# Mutating a minibinder against ribosomal protein uL24

The target is large ribosomal subunit protein uL24.

Target sequence: MAKIKKGDLVQVITGAKAERGGDRGKQGKVLRVFPDTNRVLVEGINRVTKHTKVGQSQRGTKTGGIEVVEASIHISNVALVDPSTKKPTRVGFRTETVERNGKKREVRVRVAKSSGKDI

Starting binder sequence: RRRLRRLLEELERAVERGEEDWARFYRLIERAIEEARGEPRIRAAMRRMLAVLESGDENEYEEYYARIDEAMELLDQ

Co-folded model of the target and the binder:
């Protein structure tokens, strides 16, 4: 299943470096995943200025403004951060057997290749 | 009916083998939802799988198996 999940700590591994105004090298928590497009929202990463027209609705309600929001990025641009070493790692899997309704089923458990520990 | 059962079996195999392609697994679930027109309880079970996929809960495998089993049971009624 997915190598990156909501709640994981990840590091941006592509793009301009943080000292040049980019995100590369920054770490953040995954706030949301978009499985259909293999993209994620990462806290504090890929922040964009969203310009929504400030003005009138048909009912006269004020709408819009200037917002700074996280935009999604493709998972190829991040690496999972191993919780034990605090450094980016590749992700592997091990198989574990669980029992459901008297039936044994196989599940995959994520493993940080850097430490060999479960994620 | 035959197509839906085949999709559910493919979903079960994908869970068992640990399908790593998020979008492929997502698409299989969507196809099952489409094939379950007129089966609101099966569609709901499959939508719960989508929600679990998005959350990444530690219990995700238990939920995948439970929802697939539920769908299979409903299909057999």
């Amino acid at each position: 299943m997915a190598k990156i999940k909501k709640g994981d700590l990840v590091q941006v591994i592509t793009g301009a470096k943080a000292e040049r105004g980019g995100d590369r090298g920054k770490q953040g928590k995954v706030l949301r995943v978009f499985p259909d497009t293999n993209r994620v929202l990462v806290e504090g990463i890929n922040r964009v200025t969203k310009h929504t027209k400030v003005g009138q609705s048909q009912r006269g309600t004020k709408t819009g403004g200037i917002e700074v929001v996280e935009a999604s990025i493709h998972i190829s641009n991040v690496a999972l951060v191993d919780p034990s070493t605090k450094k980016p790692t590749r992700v592997g899997f091990r198989t574990e057997t669980v029992e459901r309704n008297g039936k044994k089923r196989e599940v995959r458990v994520r493993v940080a290749k850097s430490s060999g520990k479960d994620i | 009916r035959r197509r839906l059962r085949r999709l559910l079996e493919e979903l079960e195999r994908a869970v068992e083998r640990g399908e790593e392609d998020w979008a492929r697994f997502y698409r299989l679930i969507e196809r099952a939802i489409e094939e379950a027109r007129g089966e609101p309880r099966i569609r709901a079970a499959m939508r719960r799988m989508l929600a679990v996929l998005e959350s990444g809960d530690e219990n995700e495998y238990e939920e995948y198996y439970a929802r697939i089993d539920e769908a299979m049971e409903l299909l057999d009624q």

All structures and binding effects here are computed, and confirming them would take experiments.

## 1. p.Tyr26Lys + p.Glu54Ile

In the starting binder, our first working design, Tyr26 (helix 2) rests against target Pro35 and Asp36, and Glu54 (helix 3) also meets that proline. Does p.Tyr26Lys + p.Glu54Ile improve binding?

Prediction: No, it binds worse. The mutant has no reliable modelled pose, so its contacts cannot show which mutation is responsible.

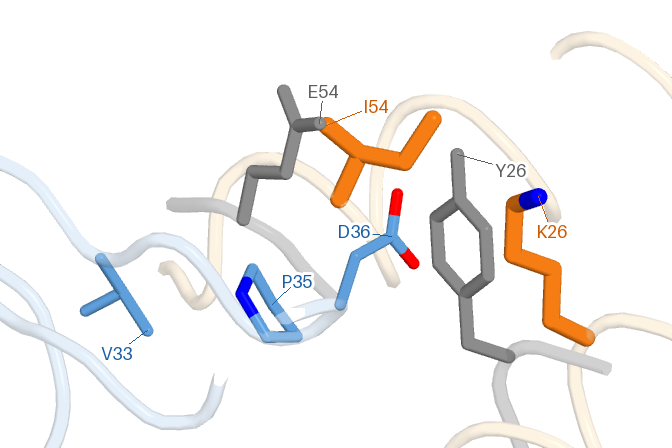
Close-up of p.Tyr26Lys + p.Glu54Ile, with old side chains gray, new ones orange, and target Val33, Pro35 and Asp36 blue. These views use one predicted model apiece and draw its polar contacts as dashes; the text goes by what most predictions agree on, which may be fewer bonds.

## 2. p.Glu54Ile + p.Tyr61Trp

Binder Glu54 touches target Pro35, while binder Tyr61 (helix 4) lies against target Met1, Val107 and Arg108. Is p.Glu54Ile + p.Tyr61Trp a good or bad idea for binding?

Prediction: Bad idea; computed binding drops. With the binder's placement uncertain, neither the branched isoleucine nor the larger ring can be singled out.

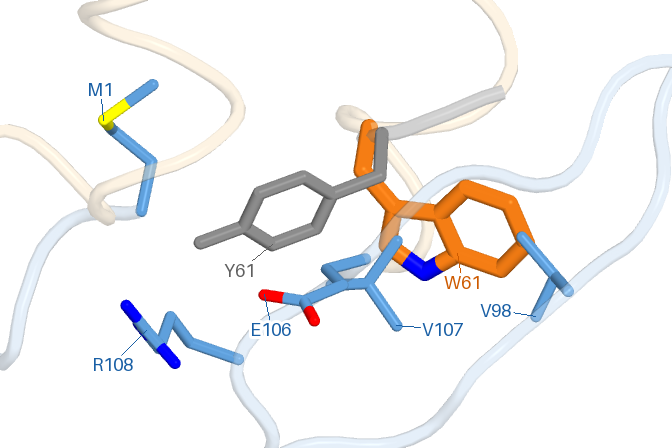
The p.Tyr61Trp site with target Met1, Val107 and Arg108.

## 3. p.Tyr26Met + p.Tyr64Lys

Binder Tyr26 covers target Pro35 and Asp36, and binder Tyr64 (helix 4) leans on target Met1. True or false: p.Tyr26Met + p.Tyr64Lys would boost affinity.

Prediction: False; expected affinity falls sharply, and no dependable pose emerges. Both aromatic rings are gone, and a charged lysine may be a poor neighbour for the target's nonpolar methionine side chain.

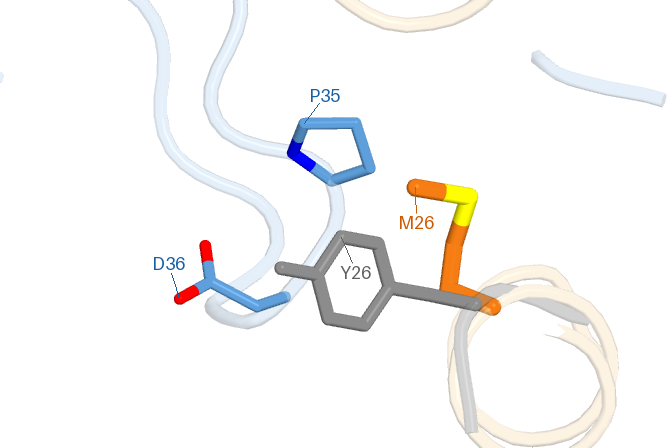
The p.Tyr26Met site, overlaid on the working design's pose, with target Pro35 and Asp36.

## 4. p.Glu12Asp + p.Glu54Ser

Binder Glu12 (helix 1) forms a salt bridge with target Arg105, and binder Glu54 touches target Pro35. Does p.Glu12Asp + p.Glu54Ser strengthen binding?

Prediction: No, modelled binding stays about the same. Both shorter residues keep their partners, and binder Tyr65 gains packing against target Glu106. Glutamate's full length seems unnecessary at either site. Neither mutation is kept.

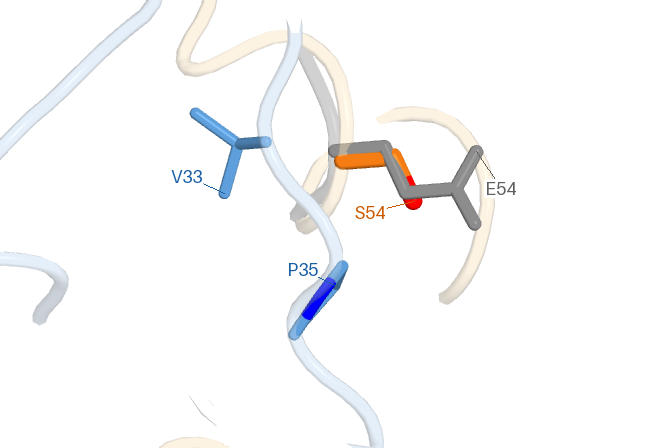
The p.Glu54Ser site with target Val33 and Pro35.

## 5. p.Tyr26Lys

Binder Tyr26 sits against target Pro35 and the acidic Asp36. Is p.Tyr26Lys alone a good or bad idea?

Prediction: Bad idea; computed binding weakens and the pose is uncertain. Lysine could in principle pair with the aspartate, but a ring against the proline is apparently worth more. This mutation could account for mutant 1's loss.

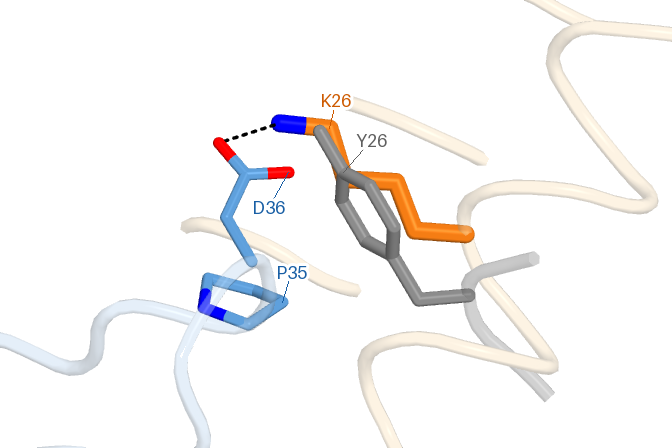
The p.Tyr26Lys site with target Pro35 and Asp36.

## 6. p.Glu54Tyr + p.Tyr64Ala

Binder Glu54 and Tyr64 contact target Pro35 and Met1, respectively. True or false: p.Glu54Tyr + p.Tyr64Ala would raise affinity.

Prediction: False; expected affinity drops steeply, leaving no trustworthy pose. Both mutants lacking Tyr64 fare very poorly, suggesting that its packing matters, although each carries a second mutation.

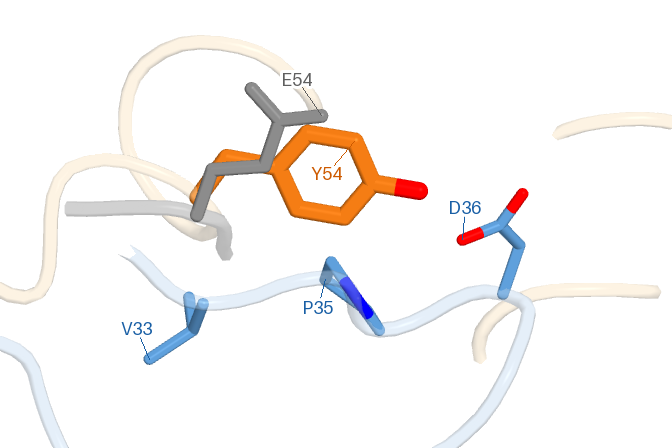
The p.Glu54Tyr site, overlaid on the working design's pose, with target Val33, Pro35 and Asp36.

## 7. p.Tyr65Trp + p.Ala66Asn

On binder helix 4, Tyr65 lies along target Arg105 and hydrogen-bonds to the backbone of target Glu106, while Ala66 grazes target Arg100. Does p.Tyr65Trp + p.Ala66Asn improve binding?

Prediction: No, it binds worse, and the model cannot place it securely. Tryptophan may fail to reproduce tyrosine's hydrogen bond, though the asparagine could also contribute.

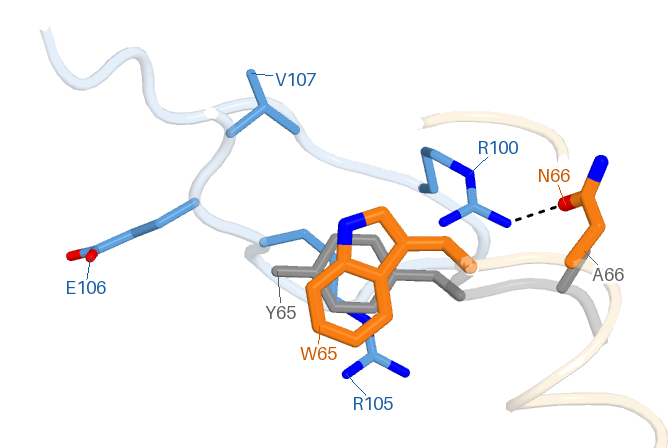
The p.Tyr65Trp + p.Ala66Asn sites with target Arg100, Arg105 and Glu106.

## 8. p.Tyr65Phe

Binder Tyr65 meets target Arg105 and bonds to the target backbone at Glu106. Phenylalanine offers the same ring without the hydroxyl. Is p.Tyr65Phe a good or bad idea?

Prediction: Bad idea; modelled binding drops. The pose is unreliable, but so small a change points to the hydroxyl's hydrogen bond as the likely loss.

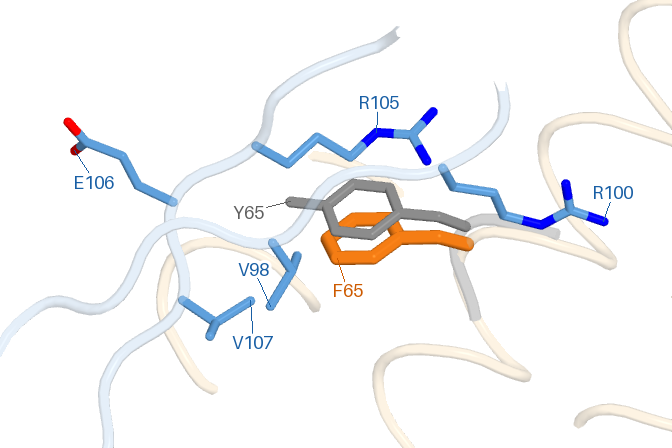
The p.Tyr65Phe site with target Arg105, Glu106 and Val107.

## 9. p.Glu19Asp + p.Asp21Gln

In the binder's first loop, Glu19 shares a backbone-to-backbone hydrogen bond with target Met1, and Asp21 brushes target Asn38. True or false: p.Glu19Asp + p.Asp21Gln would boost affinity.

Prediction: False; computed affinity goes down. There is no firm pose to explain why, though side chains can influence a loop's shape and hence its backbone bonds.

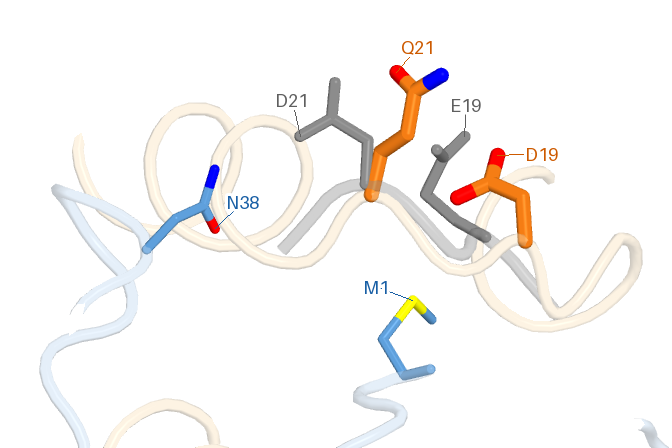
The p.Glu19Asp + p.Asp21Gln sites with target Met1 and Asn38.

## 10. p.Tyr26His + p.Tyr61Trp

Binder Tyr26 contacts target Pro35 and Asp36; binder Tyr61 contacts target Met1, Val107 and Arg108. Does p.Tyr26His + p.Tyr61Trp tighten binding?

Prediction: No, expected binding stays roughly level, and the working design is unchanged. His26 retains only target Asp36, and Trp61 rests on target Val98 and Val107. Binder Asp69 trades target Arg100 for Lys103, and binder Glu16 loses its backbone bond to target Arg108. Other rings seem tolerable here, which casts suspicion on p.Glu54Ile in mutant 2.

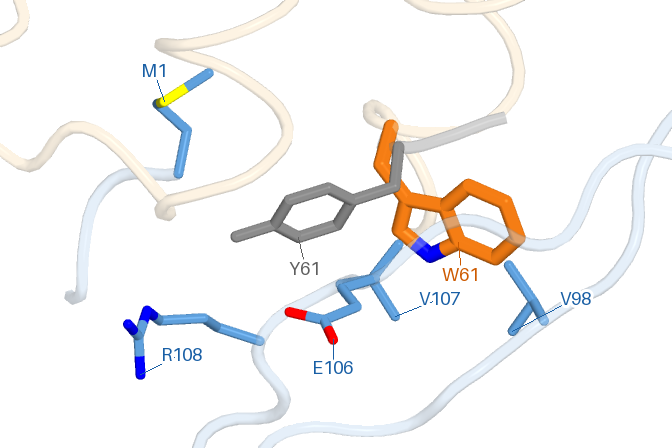
The p.Tyr61Trp site with target Met1, Val98, Val107 and Arg108.

## 11. p.Tyr61Gln

Binder Tyr61 lies against target Met1, Val107 and Arg108. Is p.Tyr61Gln a good or bad idea?

Prediction: Good idea; computed affinity rises. Gln61 keeps those neighbours and adds a hydrogen bond to the backbone of target Arg108, so a flexible amide probably suits this strand better than a ring. Elsewhere, binder Glu20 gains packing against target Lys3 and the binder's Ala23 backbone bonds to target Asn38. However, binder Trp22 loses target Ile4, and binder Arg67 nears the like-charged target Arg100. This becomes the working design.

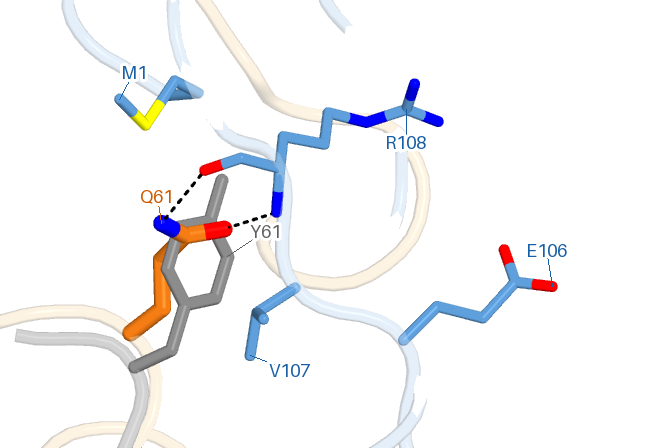
The p.Tyr61Gln site with target Met1, Val107 and Arg108.

## 12. p.Glu60Met + p.Tyr65Ile

Binder Glu60 (helix 4) now only skims target Met1 and Lys5. Binder Tyr65 presses against target Arg105 and Glu106, bonding to the latter's backbone. True or false: p.Glu60Met + p.Tyr65Ile would raise affinity.

Prediction: False; expected affinity plunges, with no dependable pose. Isoleucine lacks both ring and hydroxyl, which fits the earlier losses at position 65, but removing an acid near target Lys5 may also hurt.

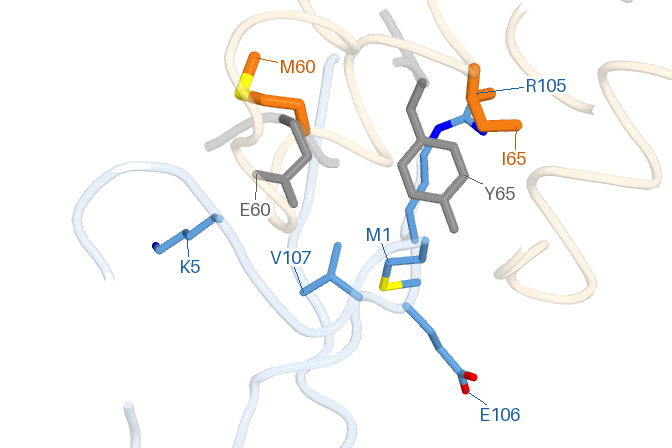
The p.Glu60Met + p.Tyr65Ile sites with target Met1, Lys5, Arg105 and Glu106.

## 13. p.Glu62Leu + p.Ala66Asp

On binder helix 4, Glu62 hardly reaches target Val98 and Val107, while Ala66 now rests against target Arg100. Does p.Glu62Leu + p.Ala66Asp improve binding?

Prediction: Yes, modelled binding goes up. Leu62 settles against target Arg100 and Val107, while Asp66 forms a salt bridge with target Arg100 and a hydrogen bond with target Asn101. That arginine loses its bridge to binder Asp69, but also its close approach to binder Arg67. Better nonpolar packing, better charge pairing or both may be responsible. Both mutations join the working design.

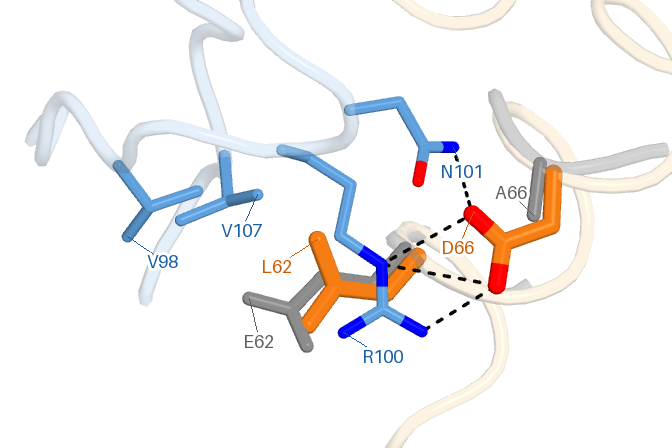
The p.Glu62Leu + p.Ala66Asp sites with target Val98, Arg100, Asn101 and Val107.

## 14. p.Met46Ile + p.Gly56Gln

Binder Met46 (helix 3) has no consistent target contact, and Gly56, in the following loop, lightly touches target Lys5, Lys6 and Val33. Is p.Met46Ile + p.Gly56Gln a good or bad idea?

Prediction: Good idea; computed affinity rises. Gln56 lies against target Lys6 and Val33, plausibly filling space that glycine leaves empty. Ile46 makes no steady contact but could act through the fold. Binder Glu20 and Trp22 regain target Phe93 and Ile4, respectively, while binder Leu62 loses target Arg100. Both mutations are carried forward.

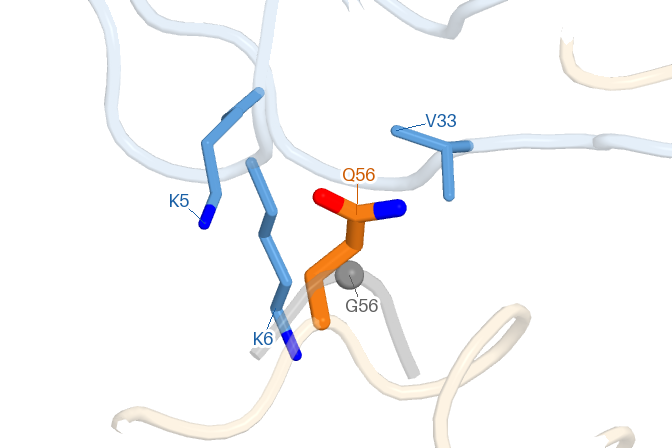
The p.Gly56Gln site with target Lys5, Lys6 and Val33.

## 15. p.Asp21Thr + p.Trp22Met

Binder Asp21 now hydrogen-bonds to target Asn38. Binder Trp22 (helix 2) sits among target Ala2, Ile4, Val33, Pro35, Asn38, Val40 and Ile75, its backbone also bonding to Asn38. True or false: p.Asp21Thr + p.Trp22Met would boost affinity.

Prediction: False; expected affinity falls sharply. Met22 keeps the backbone bond but packs against only target Ala2, Val33 and Pro35. Thr21 merely grazes target Asn38, and binder Glu20 loses target Phe93. An underfilled hydrophobic pocket is a likely cause, though the lost Asp21 bond may share the blame.

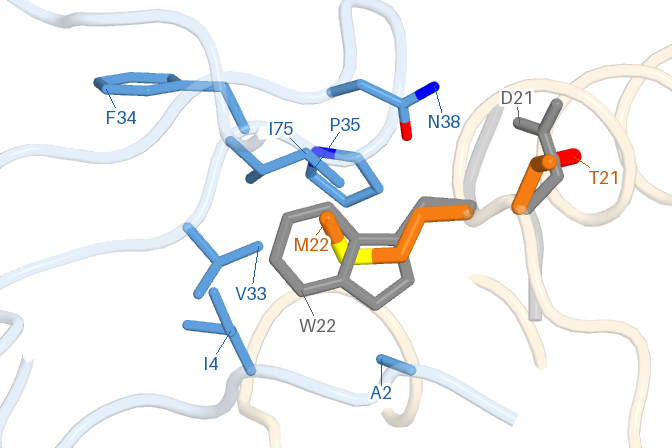
The p.Asp21Thr + p.Trp22Met sites with target Ala2, Ile4, Val33, Pro35, Asn38 and Ile75.

## 16. p.Ser55Ala

Binder Ser55 (helix 3) makes glancing contact with target Lys6. Does p.Ser55Ala improve binding?

Prediction: No, modelled binding stays about the same. Ala55 is just as peripheral, so the hydroxyl probably contributes little. Binder Trp22 loses target Ile4, and the mutation is not kept.

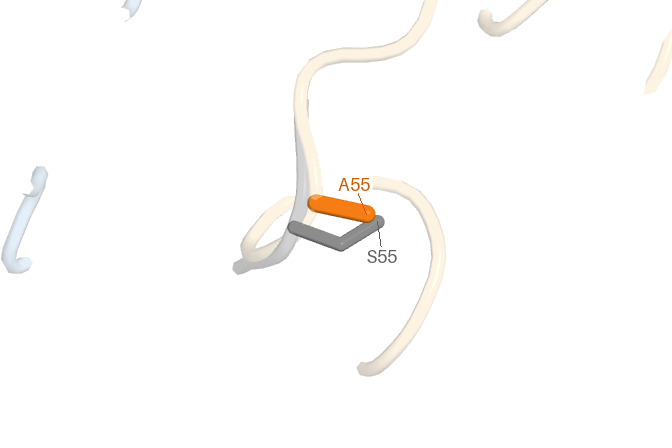
The p.Ser55Ala site, with no target residue near enough to draw.

## What the predictions favor

The best design is mutant 14, which carries p.Met46Ile + p.Gly56Gln + p.Tyr61Gln + p.Glu62Leu + p.Ala66Asp. It has a confidently modelled interface and is predicted to bind far better than the starting binder.

Final sequence: RRRLRRLLEELERAVERGEEDWARFYRLIERAIEEARGEPRIRAAIRRMLAVLESQDENEQLEYYDRIDEAMELLDQ

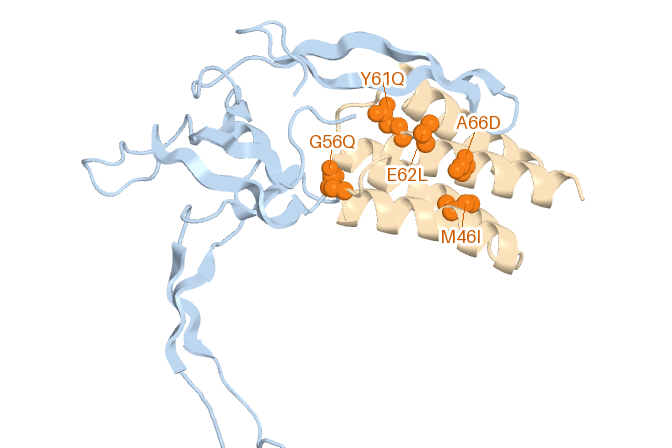
The whole final complex, with the target pale blue, the binder pale orange and side chains that differ from the start as orange spheres.

The predictions favor an aromatic core of binder contacts: Trp22 in the target's hydrophobic pocket, a ring at position 26 beside target Pro35 and Asp36, and probably Tyr64, which starts out against target Met1. Along the target strand from Glu106 to Arg108, they favor side chains that both pack and hydrogen-bond to the backbone, as binder Gln61 and Tyr65 do.

Around this core, acids at binder positions 12, 16, 20, 60, 66 and 69 complement the target's lysines and arginines. Leu62 with Asp66, and Ile46 with Gln56, are favored as pairs, their individual contributions unknown. Binder positions 54 and 55 appear to tolerate small residues.

The predictions argue against lysine at binder position 26 and against removing the Tyr65 hydroxyl. Less certainly, because the evidence comes from double mutants, they also argue against shrinking Trp22, replacing Tyr64 or altering the binder loop that bonds to target Met1 and Asn38.